Substitutions in a minibinder against a bacterial AbiEii/AbiGii toxin family protein

The target was a bacterial nucleotidyl transferase of the AbiEii/AbiGii toxin family, or possibly one domain of it.

Target sequence: MITKEQIQELAKKFSIDWYSIMREYLQIVFLASLYESKSSQDVYFKGGTAIRLLLNSFRFSEDLDFTVRLHSEDIEKLVIKTVEKMKLTVPNIAFKKLKTIHKSYSGSLQFKDEEYKSPVNIHLEFSYREKPLTQKESVLETLFPVNPYPLIIHLSWNEILAEKIRALMTRTKGRDLFDTWYLMSKGTEIDLSLINKKMALYGRKITKEDIVNKVKNFNYEILEGDLNKYLPATHRKLTEQLKEILEKKLI

Starting binder sequence: SIEDWDSETDIEKMFELIEELQKNAEKMSKKEAEALAKKWLKVAEKKAKTPEAKELIEEVRKAYVQ

A model of the two together, with the target as the first chain:
Amino acid sequence: MITKEQIQELAKKFSIDWYSIMREYLQIVFLASLYESKSSQDVYFKGGTAIRLLLNSFRFSEDLDFTVRLHSEDIEKLVIKTVEKMKLTVPNIAFKKLKTIHKSYSGSLQFKDEEYKSPVNIHLEFSYREKPLTQKESVLETLFPVNPYPLIIHLSWNEILAEKIRALMTRTKGRDLFDTWYLMSKGTEIDLSLINKKMALYGRKITKEDIVNKVKNFNYEILEGDLNKYLPATHRKLTEQLKEILEKKLI
Amino acid sequence: SIEDWDSETDIEKMFELIEELQKNAEKMSKKEAEALAKKWLKVAEKKAKTPEAKELIEEVRKAYVQ
């Protein structure tokens, strides 16, 4: 179990609050516990937290999101086993199952301890709405006190970028704009064929010009309001330049 | 929020609104979560016009309202 001293040291190092540090610790311990299981071969980590933990993104992330090749009953068995393993390190961890809606198994990982000012909750989302198209494995190297470093199964960076662009085109969240830019800044290229495979699930097809126009027209106040609460203070100036930088990378 | 829902909202946005409902419900008792879902459904039923939106509304009803 992480100590209060370790939390304070990491909070200072990352220029962030204790809640964000505890949340990230619990995310890492859950992932380590999950990927010890043989049935985890059908569980593909993705989303903003995958970018944060595996590609060292600057922004903090709240949820754990997965694409799975499992049915709801098998997902539940895996989650229960994972939480029991996690209790060996985090005795006060609990899991609350939420309703399964439209082929997505949802739940809340909940930490409560009298030594801490408030409970910490992590939303878990296991989607079986669509099949993973790619697979990658990465070692999660971390400054958090987790040994050994887990080997994580995840979607390729190209597939994660394709899902982020699908999200960018269908909703207005500053974090989706940031994640798109960050993935491209790390060498991930736009794959319109892959993007349109993801868009086809919803009966849509887009062009590169559609993506460029969405970025050009992205409201700055919405971008700043959503993104800055997840950035350390030292990185908030990036928000001012993000649209222009991303536009240039897309053209 | 559910007030942002309209009949032309993309399916991804509808999933986001449902996830938002579930995140709020996780902090509540079963009775409180049912009451929240009933309020959510009342707004969604007035706005939903597409078969896809109506299907999602029925799934939420089945999940939270007995």
């Amino acid at each position: 179990m992480i100590t209060k001293e370790q939390i304070q040291e990491l909070a200072k190092k990352f220029s962030i609050d204790w809640y964000s540090i505890m949340r990230e610790y619990l995310q890492i311990v859950f992932l380590a516990s999950l990927y010890e299981s043989k049935s985890s071969q059908d569980v593909y980590f993705k989303g903003g937290t995958a970018i944060r933990l595996l590609l060292n993104s600057f922004r903090f992330s709240e949820d754990l999101d997965f694409t799975v090749r499992l049915h709801s009953e098998d997902i539940e068995k895996l989650v229960i086993k994972t939480v029991e393993k996690m209790k060996l390190t985090v005795p006060n961890i609990a899991f609350k199952k939420l309703k399964t809606i439209h082929k997505s198994y949802s739940g809340s990982l909940q930490f409560k301890d009298e030594e801490y000012k408030s409970p910490v909750n992590i939303h878990l989302e296991f989607s079986y709405r669509e099949k993973p198209l790619t697979q990658k494995e990465s070692v999660l190297e971390t400054l958090f006190p987790v040994n050994p470093y887990p080997l994580i199964i995840h979607l390729s960076w190209n597939e994660i970028l394709a899902e982020k662009i699908r999200a960018l085109m269908t909703r207005t969240k500053g974090r989706d704009l940031f994640d798109t830019w960050y993935l491209m800044s790390k060498g991930t290229e736009i794959d319109l064929s892959l993007i349109n495979k993801k868009m086809a699930l919803y009966g849509r097809k887009i062009t590169k010009e559609d993506i460029v126009n969405k970025v050009k027209n992205f409201n700055y106040e919405i971008l700043e309001g959503d993104l800055n609460k997840y950035l350390p203070a030292t990185h908030r100036k990036l928000t001012e330049q993000l649209k222009e930088i991303l536009e240039k990378k897309l053209i | 929020s559910i007030e942002d829902w309209d009949s032309e909202t993309d399916i991804e946005k509808m999933f986001e609104l449902i996830e938002e409902l579930q995140k709020n419900a996780e902090k509540m008792s079963k009775k409180e979560a049912e009451a929240l879902a009933k309020k959510w459904l009342k707004v969604a039923e007035k706005k939903a016009k597409t078969p896809e939106a109506k299907e999602l509304i029925e799934e939420v009803r089945k999940a939270y309202v007995q």

All structures were modeled, and the effects on binding are computed estimates that have not been checked by experiment.

The first trial changed Glu59 to Thr in helix 3 of the binder, which was predicted to impair binding severely. Glu59 had formed a hydrogen bond with the backbone of His102, in a target loop, and the variant could not be placed on the target with confidence. Threonine is shorter and uncharged, and probably could not maintain that bond. The starting sequence remained the working design.

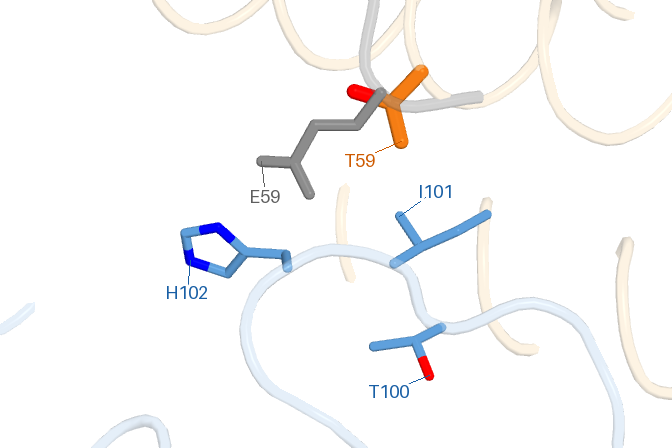
Glu59 to Thr near target Thr100, Ile101 and His102, with the old side chain in gray, the new one in orange and target residues in blue. The close-ups each come from a single predicted structure, whose polar contacts are dashed; the description keeps to bonds found in a majority of the models.

The second trial combined Glu12 to Ile in helix 1 with Val60 to Ala and Tyr64 to Phe in helix 3. The set was predicted to be strongly deleterious and was dropped. Glu12 had rested against target Thr170 and Tyr202, Val60 had grazed target Ile101, and Tyr64 had lain against target Lys99. No reliable complex emerged, and the loss could not be assigned to any one substitution.

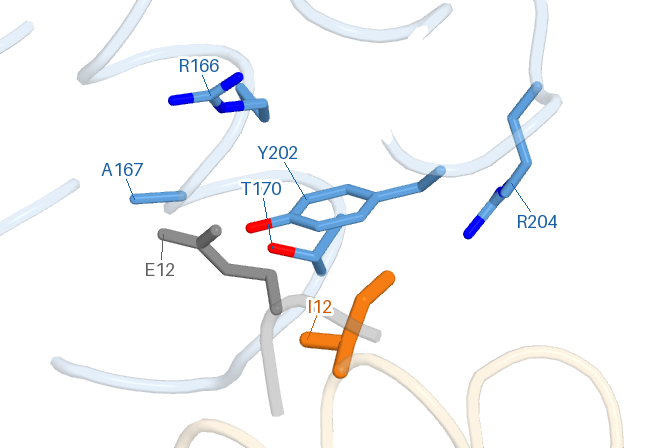
Glu12 to Ile near target Arg166, Thr170 and Tyr202.

Glu16 to Arg and Glu19 to Arg in helix 1, together with Glu59 to Gln, were expected to hurt binding greatly and were not kept. Arginine might have suited position 19, where glutamate lay close to the like charges of target Asp63 and Asp65. Glu16, however, had formed a salt bridge with target Lys173 and touched target Arg171, so arginine there risked repulsion. The sensitive Glu59 also changed, and the pose was too uncertain to separate these effects.

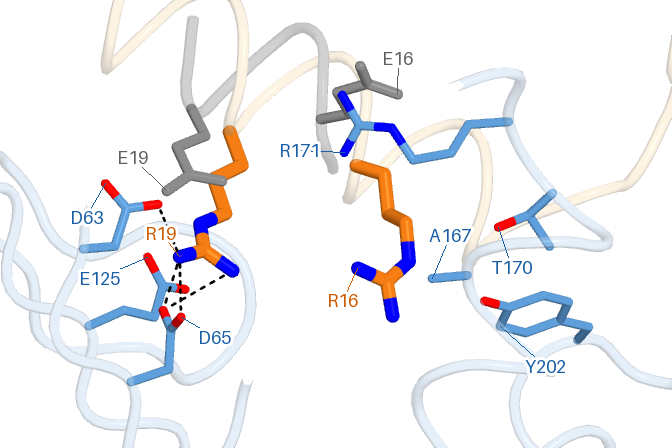
Glu16 to Arg and Glu19 to Arg near target Asp63, Asp65 and Arg171.

Phe15 to Leu, in helix 1, was predicted to improve binding. Phenylalanine had contacted target His102 and Tyr202, whereas leucine kept only His102. Nearby, binder Glu12 gained a salt bridge with target Arg166, and binder Lys13 engaged target Thr170 and Arg171, although some contacts were lost around the far end of the helix. The smaller side chain may have let this part of the helix settle more favorably. Leu15 entered the working design.

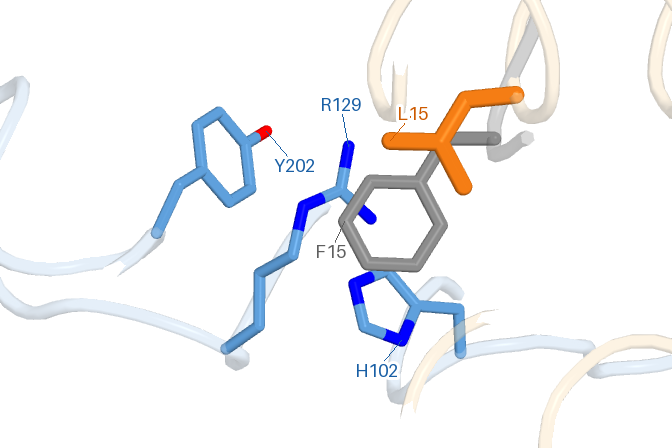
Phe15 to Leu near target His102, Arg129 and Tyr202.

The next trial introduced Glu19 to Asp and Gln22 to Glu in helix 1, and Lys31 to Glu in helix 2. It scored far below the working design in the predictions, without a dependable pose, and was discarded. Aspartate retained a negative charge where Glu19 had been close to target Asp63. Glutamate removed the amide donor with which Gln22 had probably bonded to the backbone of target Lys99. Lys31 had made no consistent contact, so the other changes were likelier causes.

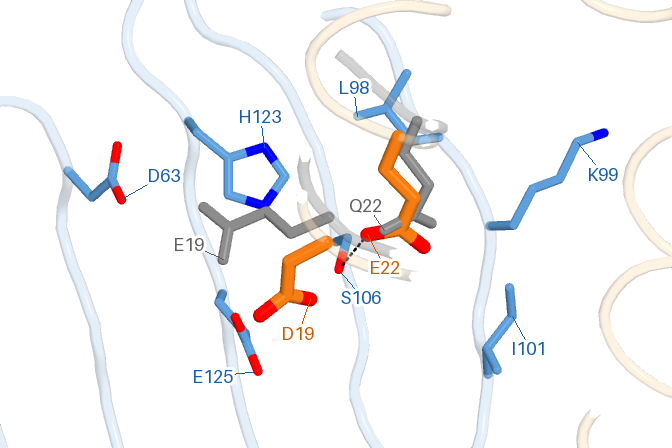
Gln22 to Glu and Glu19 to Asp near target Asp63, Lys99 and His123.

Glu19 to Gln and Lys23 to Leu in helix 1, with Leu56 to Phe in helix 3, were predicted to strengthen binding, and all were carried forward. Gln19 removed the negative charge near target Asp63 and added a hydrogen bond to target His123. Leu23 gave up the lysine's salt bridge with Asp63 and its contact with His123, leaning on target Leu98 instead. Phe56 met target His102, as leucine had. Relief of charge repulsion was a plausible contributor, but no substitution was isolated.

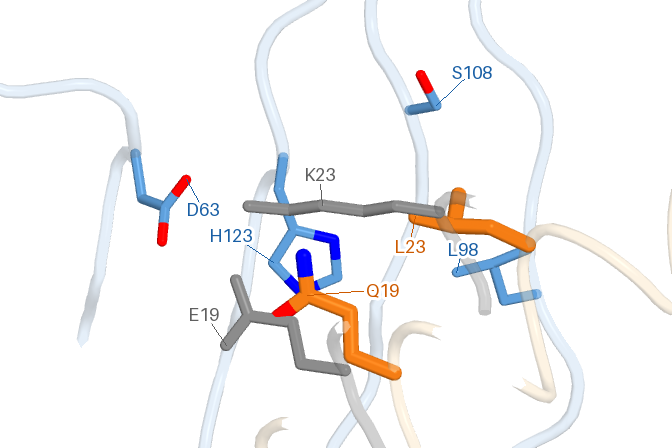
Glu19 to Gln and Lys23 to Leu near target Asp63, Leu98 and His123.

A trial of Glu12 to Gln, Glu59 to Trp and Tyr64 to Trp was predicted to weaken binding sharply and was set aside. By then Glu12 had a salt bridge with target Arg166 and a hydrogen bond with target Tyr202, and neutral glutamine could not supply the charge. Tryptophan put a bulky ring where Glu59 had bonded to target His102, and enlarged the residue beside target Lys99. With no credible complex, the individual costs remained unknown.

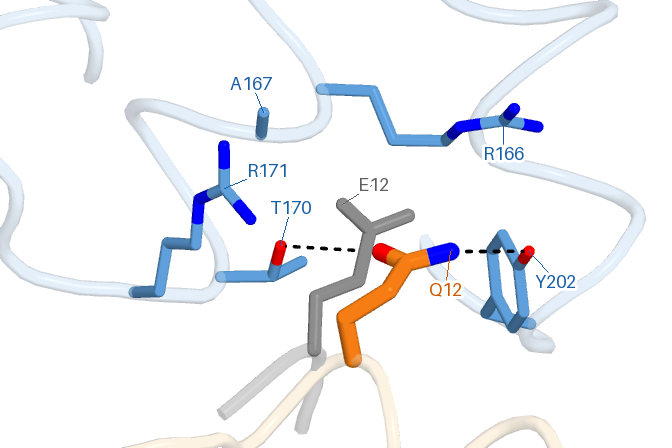
Glu12 to Gln near target Arg166, Arg171 and Tyr202.

Tyr64 to Phe alone was predicted to be neutral, and the working design kept tyrosine. Either ring lay against target Lys99, so the hydroxyl appeared dispensable. This suggested that the other substitutions had caused the loss in the second trial, although the surrounding sequence had since changed.

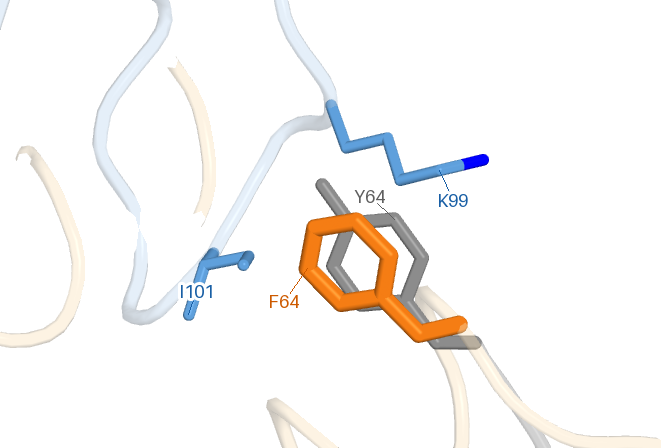
Tyr64 to Phe near target Lys99 and Ile101.

Gln19 to Ser was expected to hurt binding and was not adopted. Glutamine had both touched and hydrogen-bonded to His123, on a target strand, while serine only brushed His123 and neighboring Glu125. Serine may have been too small to occupy this polar site well.

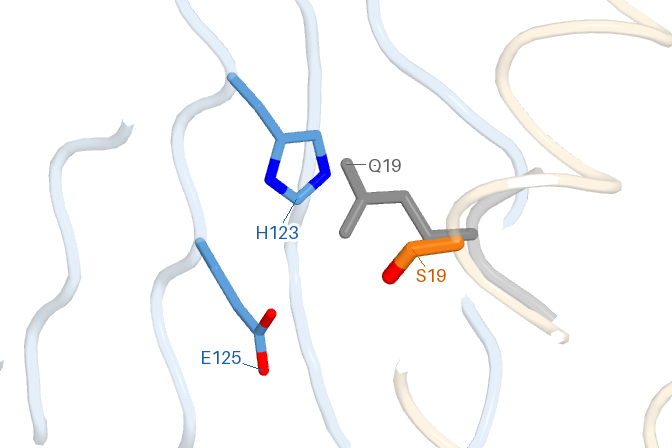
Gln19 to Ser near target His123 and Glu125.

Pairing Glu12 to Arg with Glu59 to Asp was predicted to be highly deleterious, and the pair was dropped. Arginine reversed the charge that had complemented target Arg166. Aspartate preserved the charge at position 59 but shortened its reach toward target His102. Either could have explained why the model found no convincing placement.

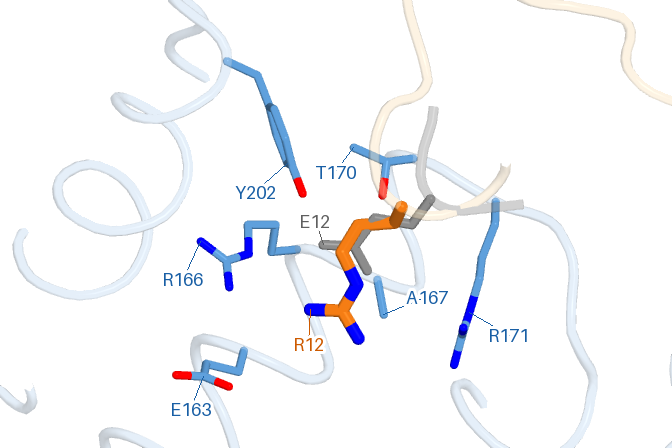
Glu12 to Arg near target Arg166, Arg171 and Tyr202.

Ile18 to Ala, in helix 1, scored far below the working design in the predictions, so isoleucine stayed. Ile18 had made a hydrophobic contact with target Ile101, whereas alanine made no lasting target contact. Binder Phe56 and Val60 now met Ile101, but Glu59 lost some of its interactions with target His102. The large nonpolar side chain thus appeared important for seating this target loop.

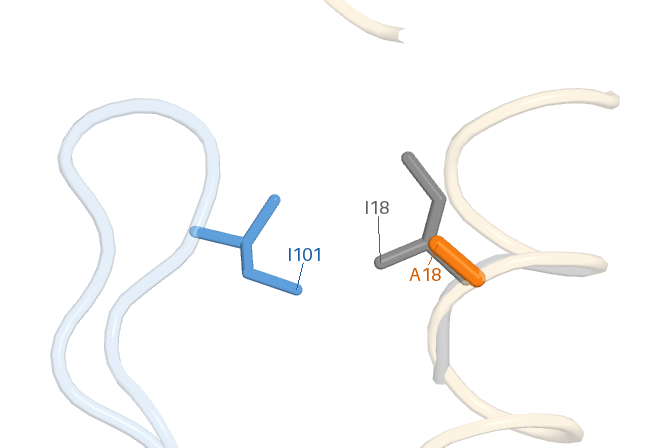
Ile18 to Ala beside target Ile101.

Ile18 to Asn combined with Glu59 to Ala was predicted to impair binding heavily and was not retained. Asparagine put a polar group where isoleucine had met target Ile101, and alanine had no side-chain group able to hydrogen-bond to target His102. The pose became unreliable, consistent with the sensitivity each position had shown alone.

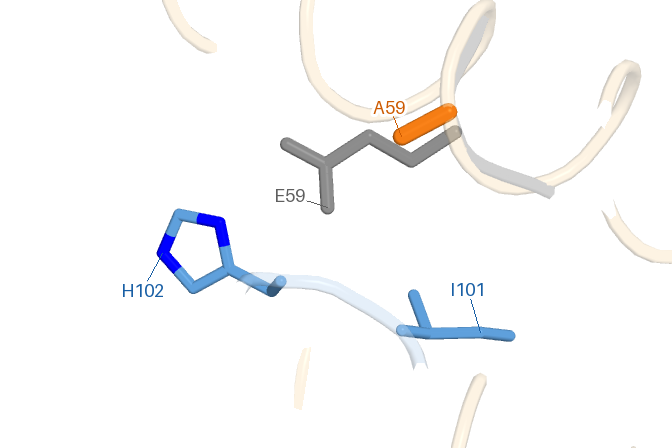
Glu59 to Ala near target Ile101 and His102, with the variant superimposed on the earlier design's pose.

Leu23 to Lys and Glu26 to Ala, both in helix 1, were together predicted to be beneficial and joined the working design. The restored lysine left target Leu98 and regained its salt bridge with target Asp63 and its contact with target His123. Glu26 had lain against target Lys96 and Leu98; alanine kept the Leu98 contact, and its backbone hydrogen-bonded to target Lys96 and Gln110. Binder Glu12 also gained a salt bridge with target Arg171. Both charge pairing and a closer backbone approach may have helped.

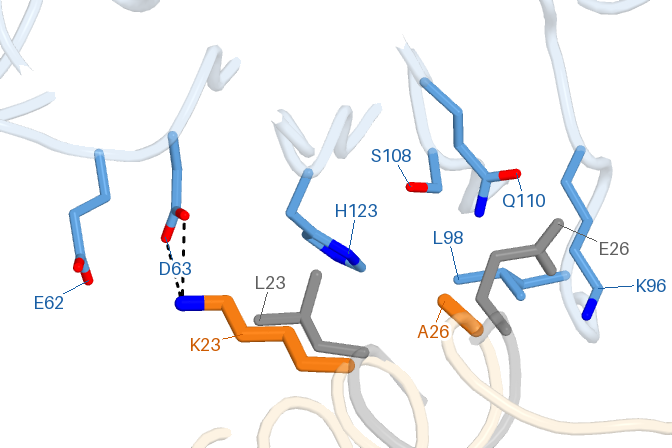
Glu26 to Ala and Leu23 to Lys near target Asp63, Lys96, Leu98 and Gln110, with the old binder superimposed on the new pose.

Ala26 to Tyr with Phe56 to Thr was predicted to weaken binding and was discarded. Tyrosine added hydrogen bonds to target Ser108 and Asn121, but the backbone bond to target Gln110 disappeared. Thr56 stayed against target His102 and hydrogen-bonded to it. The new bonds evidently did not compensate, perhaps because the binder shifted: its Glu12 lost the salt bridge with target Arg171.

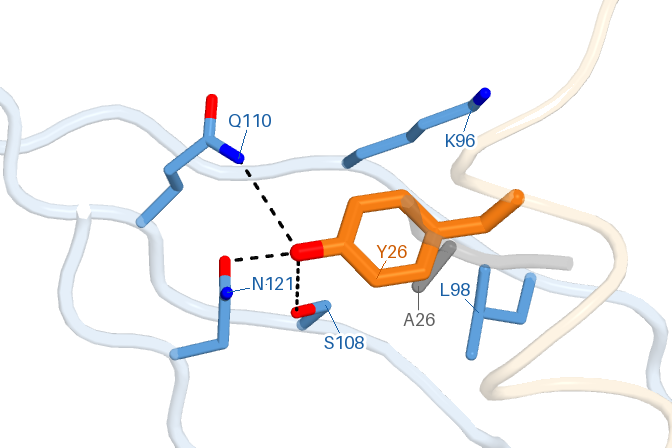
Ala26 to Tyr near target Lys96, Ser108, Gln110 and Asn121.

Glu8 to Asp, in the loop before helix 1, and Gln19 to Asn were predicted to leave binding essentially unchanged, and neither was kept. Glu8 had only skimmed target Thr170 and Arg171, and aspartate made no persistent contact. Gln19 by now touched target His123 without a hydrogen bond, and asparagine only grazed it. Serine had made similarly slight contact in an earlier design, so the contacts did not explain their different outcomes.

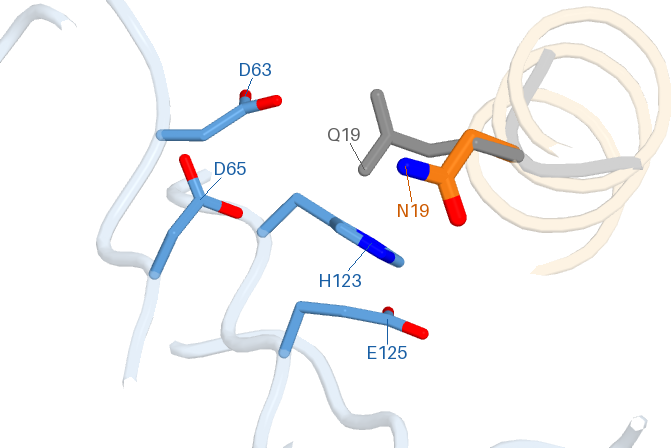
Gln19 to Asn near target Asp63, His123 and Glu125.

Gln22 to Tyr was expected to hurt binding substantially, and glutamine was retained. Tyrosine preserved the hydrogen bond to the backbone of target Lys99, but exchanged contact with target Leu98 for Ile101 and Ser106. Binder Glu12 lost its contacts with target Ala167 and Arg171, including the salt bridge. The ring may have displaced helix 1, though the contacts did not fully explain so large a penalty.

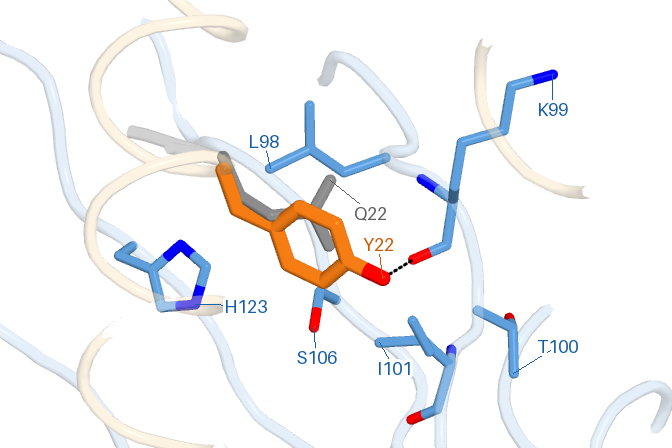
Gln22 to Tyr near target Leu98, Lys99, Ile101 and Ser106.

Glu12 to Asp with Phe56 to Leu was predicted to impair binding and was not carried forward. Aspartate remained against target Thr170 and Tyr202 and hydrogen-bonded to Thr170, but lacked the salt bridges with target Arg166 and Arg171, probably because it was too short. Leu56 still touched target His102, although binder Glu59 lost part of its hold on that residue. Either substitution could have contributed.

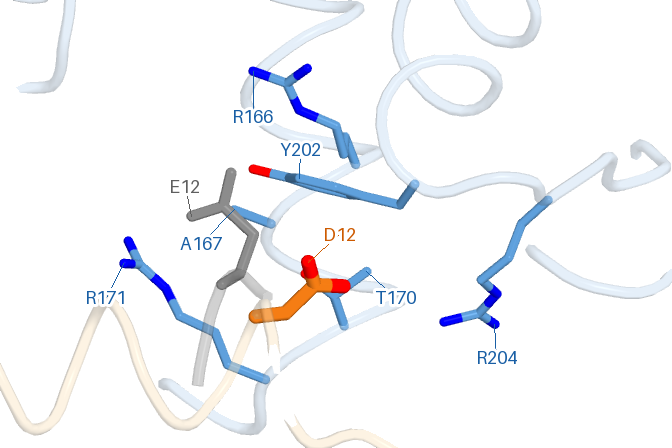
Glu12 to Asp near target Arg166, Thr170, Arg171 and Tyr202.

The best design was therefore the one from the thirteenth trial, carrying Phe15 to Leu, Glu19 to Gln, Glu26 to Ala and Leu56 to Phe. It was predicted to bind far better than the starting sequence, with a confidently modeled interface.

Final binder sequence: SIEDWDSETDIEKMLELIQELQKNAAKMSKKEAEALAKKWLKVAEKKAKTPEAKEFIEEVRKAYVQ

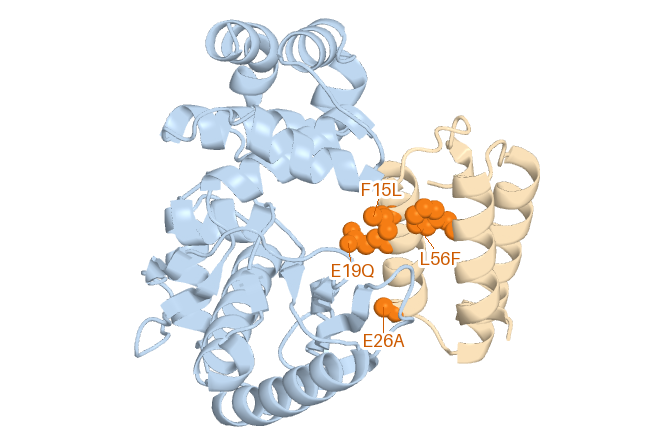
The whole final complex, with the target in pale blue, the binder in pale orange and side chains that differ from the start as orange spheres.

Overall, the predictions favored a binder that engaged the target loop from Leu98 to His102 with hydrophobic Ile18, compact Gln22 and long, acidic Glu59. Single substitutions at each were very costly, and Leu15 was preferred to phenylalanine beside them. Evidence from combined substitutions, and so less certain, favored glutamate at binder position 12 for target Arg166 and Arg171, a neutral amide at 19 and lysine at 23 near target Asp63 and His123, alanine at 26, and phenylalanine at 56. Position 64 accepted tyrosine or phenylalanine against target Lys99. The predictions argued against replacing Glu12 or Glu59, truncating Ile18, placing serine at 19, or introducing a bulky ring at 22 and possibly 26.